# Side-chain replacements in a minibinder against a RidA family protein

A serine on a helix of the target, a RidA family protein, lies where side chains from neighbouring strands of an 85-residue minibinder converge. Every structure and every verdict on binding here comes from computation, not from experiment.

Target sequence: MIRRMPTHCEDETCSSCIIAGDYIFLAHHGGGQEKEDIVHQMRKTFESMTNTLSSVGATLDDVVQINLYLRDIKDFRLAADVFKEYFKNGSPVRMTTTTDFVGRTCLCQMDGIAYKPLVN

Starting binder: GRLTVDVSEKALKKFVKELRKEYPDAKVIKNEPTDDERFPEVPYVINVPDDDGGYNIVNVFIYKRGDRYQVVIHNADKVKVKVED

Co-folded model of the target and the binder:
């Protein structure tokens, strides 16, 4: 069974997440672009992801995979180290790539996959 | 750890009142009404300060189960508010 959740970013072309069986597929998430500070934006991005996951009864501990997108690879260590604040019970698998963003001050975005069985 | 409790509506209202009093900055995620039992009606996200200057994220999920409610709390040992029928 597939359920599509409303957009989190005022763009109706993108669901915030999709539930397909036991898996939750997260759209791109970002935040904190008012401040050109990678650590600030990473924290706001995790906050946004937490809100989306919470809407479907999931937490960051349910996340098994993250794609981390950076504007500049020089930010890798600072961005990656923020994961320690949010994954205290074990880190998800991760791929990190660089890309451009629509927002000129956007330094990072993430998408990912969570696993949450319906019966437990 | 995770705590799951089944409560009456009266007990739920008492719990929510105490939760909001103790954690006034708790974020409330508003969901659209749904008949789907898999989704919480009123999730809360609470950032509880940790000793090392970070936070523990506490999730509180409230599910309607007929005339009663199931309250599921992740990281329940990090919050001071009790839920009981």
């Amino acid at each position: 069974m597939i359920r599509r959740m409303p957009t989190h970013c005022e763009d109706e072309t993108c669901s915030s997440c999709i539930i397909a069986g036991d898996y939750i597929f997260l759209a791109h998430h970002g935040g904190g672009q008012e401040k050109e500070d990678i650590v600030h934006q990473m924290r706001k991005t995790f906050e946004s992801m937490t809100n989306t996951l919470s809407s479907v009864g999931a937490t960051l501990d349910d996340v098994v995979q993250i794609n981390l997108y950076l504007r500049d690879i020089k930010d890798f260590r600072l961005a990656a180290d923020v994961f320690k604040e949010y994954f205290k019970n074990g880190s998800p698998v991760r791929m990190t790539t660089t890309t451009d963003f629509v927002g000129r001050t956007c330094l990072c975005q993430m998408d990912g996959i969570a696993y949450k069985p319906l019966v437990n | 750890g995770r705590l799951t409790v089944d409560v009456s509506e009266k007990a739920l209202k008492k719990f929510v009142k105490e939760l909001r009093k103790e954690y006034p900055d708790a974020k409330v995620i508003k969901n659209e009404p749904t008949d789907d039992e898999r989704f919480p009606e009123v999730p809360y996200v609470i950032n509880v300060p940790d000793d090392d200057g970070g936070y523990n994220i506490v999730n509180v999920f409230i599910y309607k189960r007929g005339d009663r409610y199931q309250v599921v709390i992740h990281n329940a040992d990090k919050v001071k508010v009790k839920v009981e029928d």

That serine is target S54, met by binder P43, N59 and F61. Nearby, a binder loop reaches target R3, I19 and L118. Each candidate makes one replacement in the baseline, the best binder so far.

## R38V

What happens when valine replaces arginine in the binder's loop?

Computed binding goes down. R38 rests against target L118, whereas the valine candidate cannot be placed reliably on the target. A short, branched side chain probably lacks the necessary reach. R38 stays.

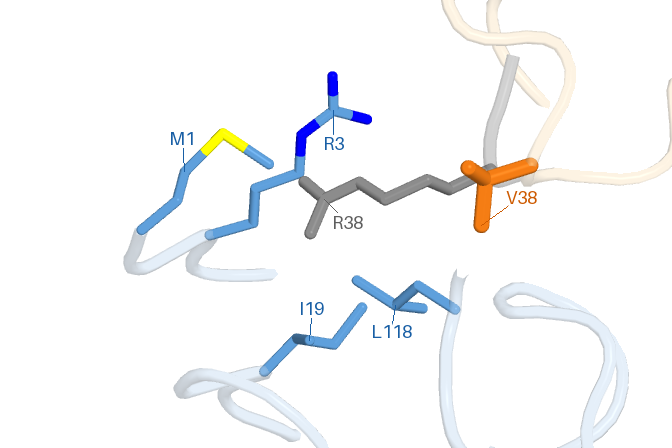
R38V near target M1, R3, I19 and L118, with the old side chain gray, the new one orange and target residues blue. These views use one predicted model apiece and draw its polar contacts as dashes; a bond that most other predictions lack is treated as absent in the text.

## K27Q

Does it matter whether binder strand 2 carries lysine or glutamine here?

Predicted binding is about the same. K27 lies against target N51, and Q27 forms a hydrogen bond to it. That bond may only repay the cost of separating both amides from water. The baseline keeps K27.

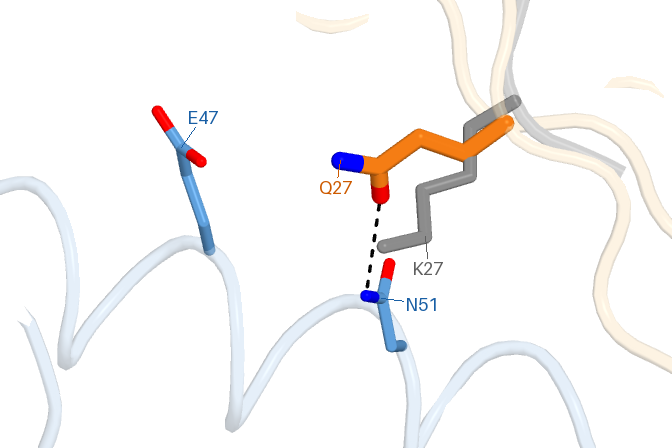
K27Q beside target E47 and N51.

## R2E

What does reversing a charge on binder strand 1 do?

The candidate scores level with the baseline and is not kept. R2 only grazes target N120, and E2 has no lasting contact, suggesting a peripheral position. Binder H74 gains packing and a hydrogen bond with target D61, without evident benefit.

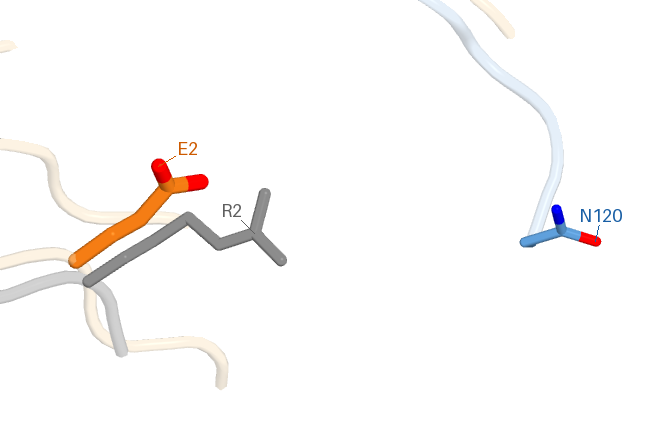
R2E with target N120.

## F61M

How does methionine compare with phenylalanine on binder strand 4?

It is predicted to bind more weakly. The F61 ring covers target S54 and the following loop at G57, A58 and T59; with methionine, the binding arrangement is uncertain. A flexible chain may cover this surface less well than a flat ring, and F61 stays.

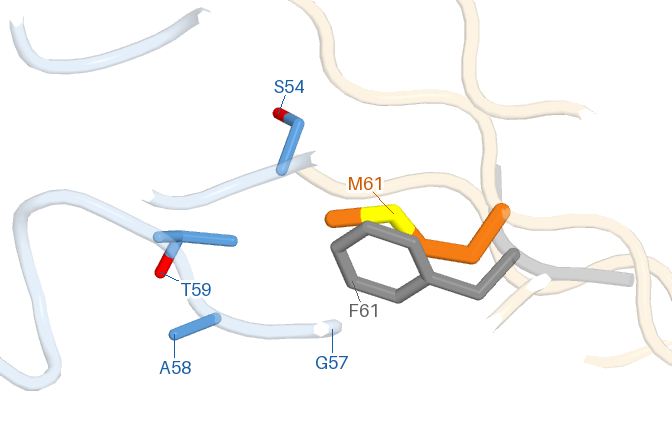
F61M with target S54, G57, A58 and T59.

## F61Y

What follows from adding a hydroxyl to that ring?

Predicted binding is much weaker, so tyrosine is set aside. No dependable complex emerges to preserve the phenylalanine's contacts around target G57. The hydroxyl may crowd the target or become buried without a partner.

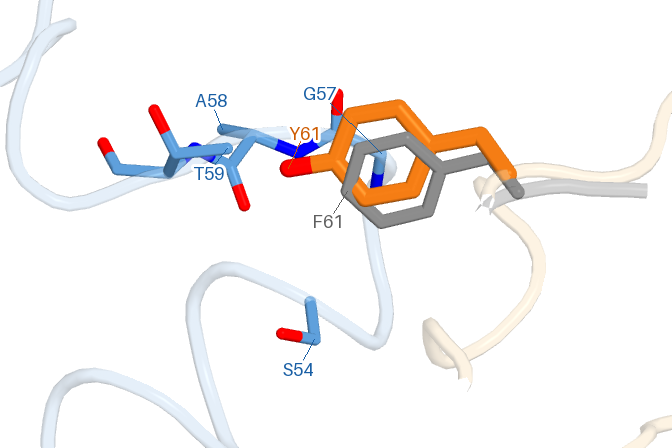
F61Y laid onto the baseline's pose, with target S54, G57, A58 and T59.

## N59K

How does lysine fare in place of asparagine on the same strand?

It scores far below the baseline. N59 hydrogen-bonds to target S54 and touches target T59, while the lysine candidate has no well-defined placement. Lysine cannot accept a hydrogen bond as an amide can, and its charge may be costly to bury. N59 remains.

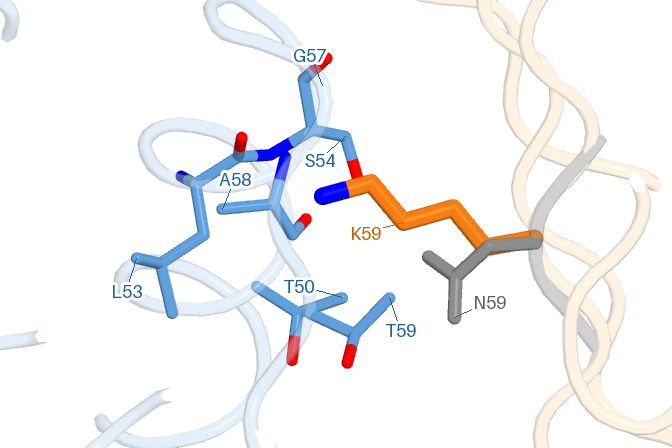
N59K laid onto the baseline's pose, with target T50, S54, A58 and T59.

## F61W

What is the effect of a larger aromatic side chain at binder position 61?

Computed binding drops sharply. Phenylalanine's fit against target S54 and the adjacent loop gives way to an uncertain pose, perhaps because the indole is too bulky. Tryptophan is not kept.

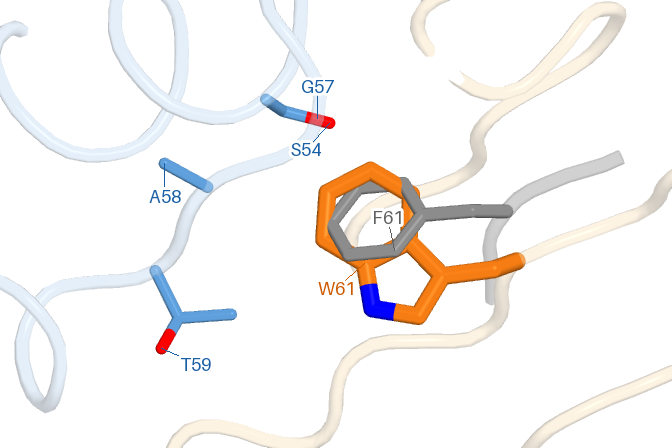
F61W beside target S54, G57, A58 and T59.

## F61L

And if leucine takes that position?

The replacement is predicted to destabilize the complex greatly and is dropped. Leucine's contacts cannot be assigned reliably. It is hydrophobic, but probably cannot span the surface from target S54 to T59 as the ring does.

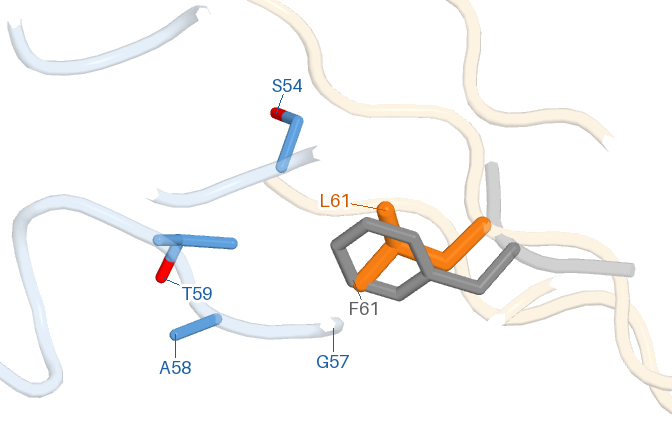
F61L near target S54, G57, A58 and T59.

## F61R

How does arginine, with its flat, charged tip, behave there?

This candidate is predicted to bind far more weakly, with no trustworthy pose. The target patch under F61 offers no acidic side chain, so a positive charge would plausibly go uncompensated. F61 stays.

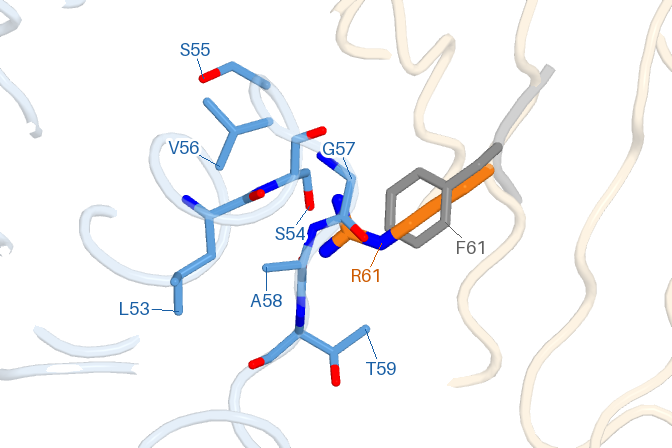
F61R laid onto the baseline's pose, with target residues L53 through T59.

## L3E

What happens when a leucine on binder strand 1 becomes glutamate?

Computed binding is essentially unchanged, and L3 remains. Neither side chain holds a steady contact with the target, which likely explains the tolerance. Binder R2 comes near the similarly charged target K116 at no apparent cost.

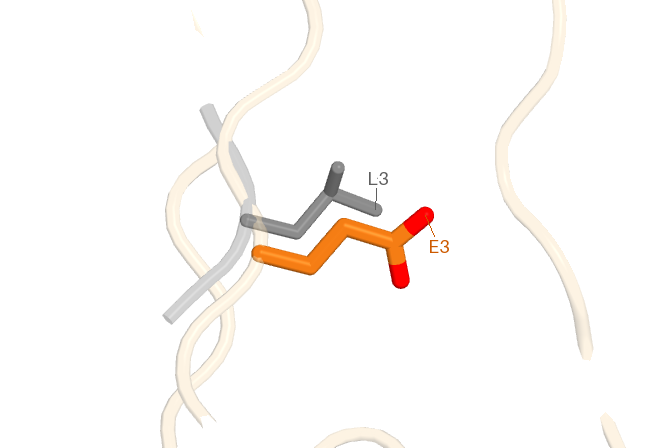
L3E, with no target residue close enough to be drawn.

## F61I

What does isoleucine do at binder position 61?

It scores far below phenylalanine and is discarded. The model no longer settles on a complex. Isoleucine branches next to its backbone and may be poorly shaped to cover target G57, A58 and T59.

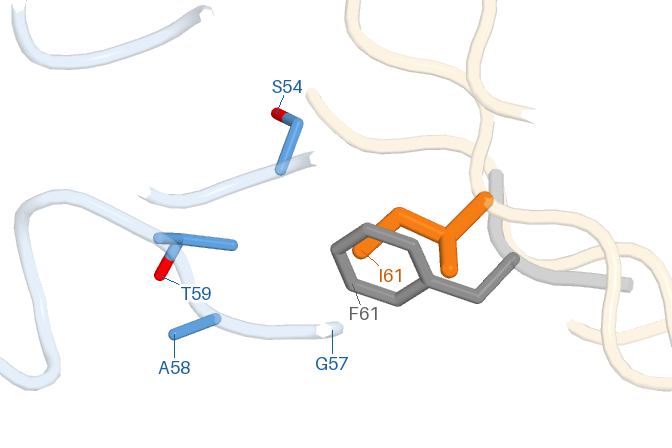
F61I with target S54, G57, A58 and T59.

## V45S

How does the complex respond when a valine on binder strand 3 becomes serine?

Predicted binding is much weaker. V45 sits against target T50, and with serine the binder's placement becomes unreliable. Valine probably supplies nonpolar contact with the threonine and also favors the strand conformation. V45 is retained.

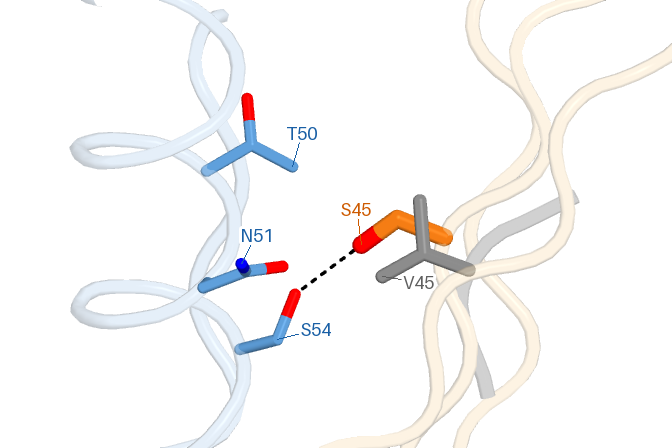
V45S near target T50, N51 and S54.

## R38L

What comes of putting leucine at binder position 38?

Computed binding goes down steeply, so R38 stays. Arginine's contact with target L118 has no clear counterpart, since the new pose is uncertain. Length or a polar tip may matter here, though the contacts do not explain why leucine fares worse than valine.

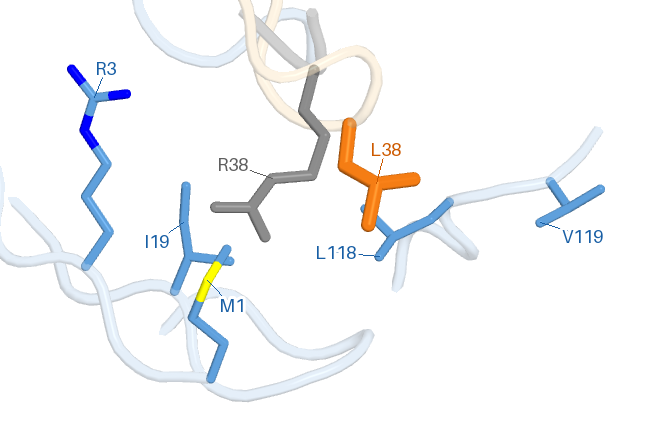
R38L laid onto the baseline's pose, with target M1, R3, I19, L118 and V119.

## P43S

What changes when serine replaces the proline on binder strand 3?

The candidate is predicted to bind more tightly. P43 leans on target S54; S43 keeps that contact and adds a hydrogen bond to the S54 backbone. Proline has no hydrogen-bond donor, whereas serine does, and serine may also suit a strand better. These advantages appear to outweigh the lost packing between binder N31 and target S55. P43S enters the baseline.

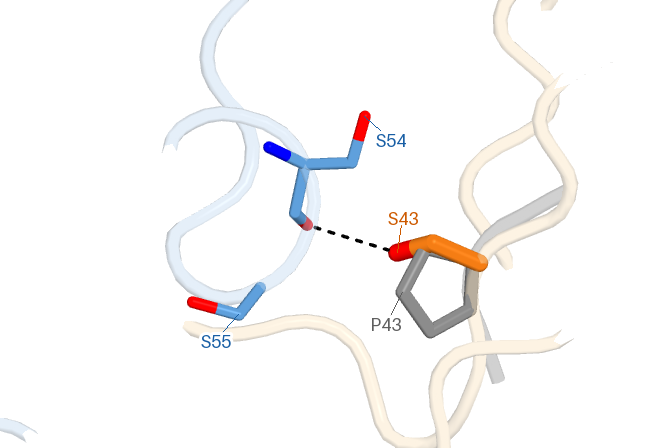
P43S beside target S54 and S55.

## N59Q

What does lengthening the amide side chain at binder position 59 do?

It is predicted to stabilize the complex. Q59 preserves asparagine's hydrogen bond to target S54 and contact with T59, while also touching T50 and hydrogen-bonding to the A58 backbone. Unlike lysine, glutamine seems to add reach while keeping suitable neutral chemistry. N59Q is carried forward.

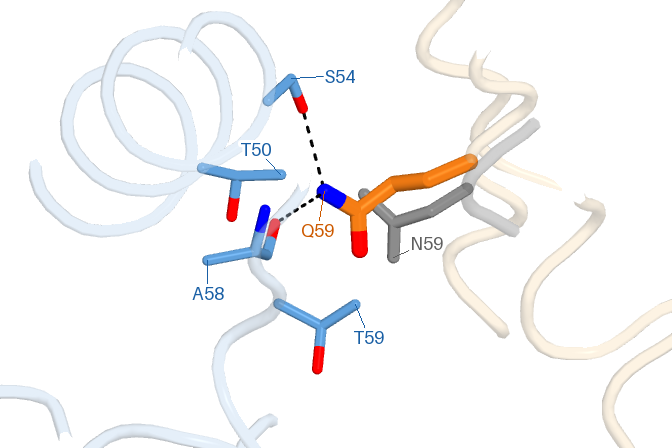
N59Q with target T50, S54, A58 and T59.

## D36E

How does a longer acidic side chain in the binder's loop compare?

Predicted binding holds about steady. Aspartate and glutamate each form a salt bridge with target R3, so either length appears adequate. Binder R38 gains contact with target I19 and hydrogen bonds to the G21 and K116 backbones, without a net advantage. D36 stays.

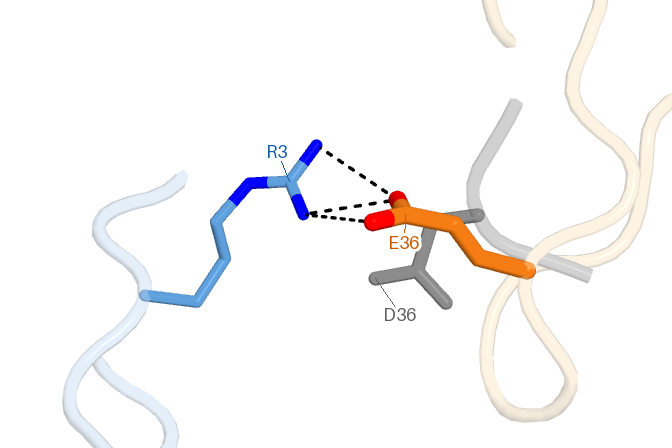
D36E with target R3.

## F39I

What happens when the loop's phenylalanine becomes isoleucine?

Computed binding goes up. F39 contacts target R3, I19, V56 and L118, whereas I39 keeps R3 and V56 and trades the others for M5. Binder R38 now touches target I19 and hydrogen-bonds to the M1 backbone, and binder T34 hydrogen-bonds to target R3. The smaller side chain may let the whole loop settle better. F39I joins the baseline.

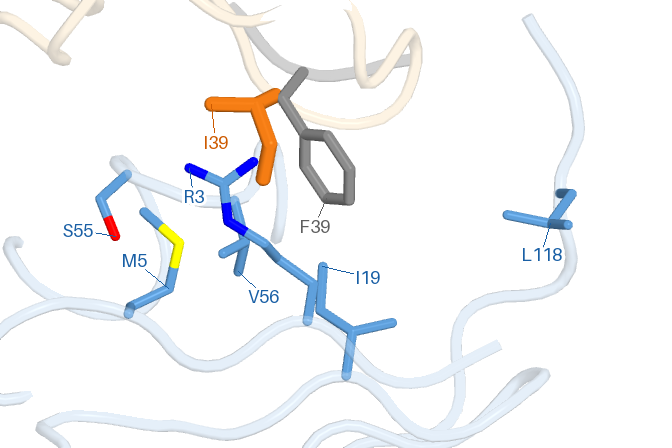
F39I among target R3, M5, I19, S55, V56 and L118.

## R2S

What is the effect of serine at binder position 2?

The candidate scores about even with the baseline and is not adopted. R2 merely brushes target V119 and N120, so little seems lost when S2 makes no persistent contact. A hydrogen bond from binder H74 to target D61 again brings no clear gain.

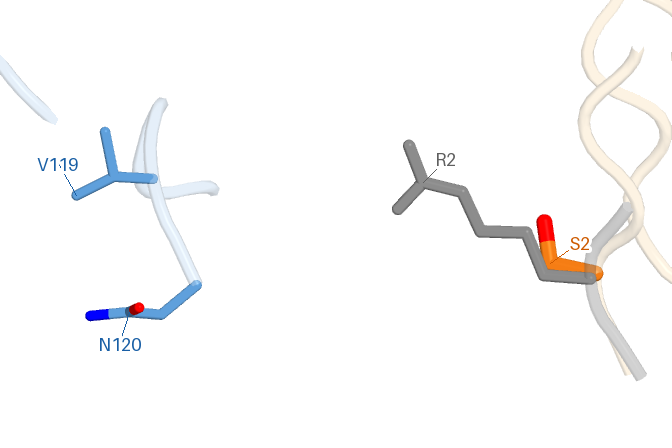
R2S near target V119 and N120.

## F61L with S43, Q59 and I39

How does leucine at binder position 61 fare in the current baseline?

It is predicted to bind far more weakly. This time its contacts can be read: L61 touches target S54 and G57 but loses A58 and T59, supporting the idea that it covers too little surface.

Other contacts shift too. Binder R38 moves its hydrogen bond from the backbone of target M1 to that of G21, and binder I39 and P40 lose target M5 and S55, respectively. Binder N47 gains a hydrogen bond to target E47, and binder Y55 meets target R43, but these do not compensate. F61 stays.

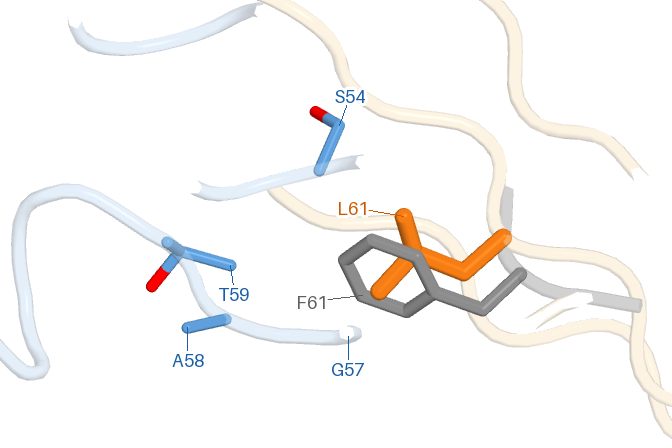
F61L with target S54, G57, A58 and T59.

## The resulting design

The best design carries P43S, N59Q and F39I. It scores far above the start, and its interface is predicted with confidence.

Final binder: GRLTVDVSEKALKKFVKELRKEYPDAKVIKNEPTDDERIPEVSYVINVPDDDGGYNIVQVFIYKRGDRYQVVIHNADKVKVKVED

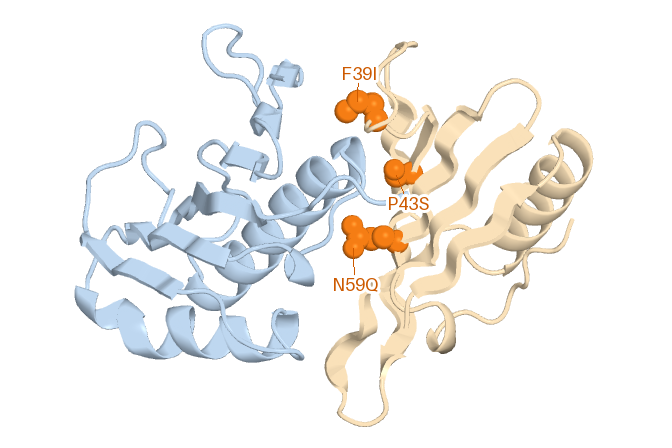
The final complex, with the target pale blue, the binder pale orange and side chains that differ from the start as orange spheres.

## What this target wants from a binder

The predictions favor a close fit around target S54 and the G57 to T59 loop. Binder position 61 is best as phenylalanine: methionine, leucine, isoleucine, tyrosine, tryptophan and arginine all score below it. Position 59 favors a neutral amide, glutamine over asparagine, and disfavors lysine. Serine at position 43 can bond to the target backbone, but at position 45, against target T50, nonpolar valine is strongly preferred to serine.

In the binder's loop, the predictions favor isoleucine over phenylalanine at position 39 and arginine over shorter hydrophobic residues at position 38. Either acidic residue at position 36 pairs with target R3. The replacements tried at binder positions 2, 3 and 27 make little difference, even when a hydrogen bond appears. The modelled gains come from refining side chains within the interface while keeping R38, V45 and F61.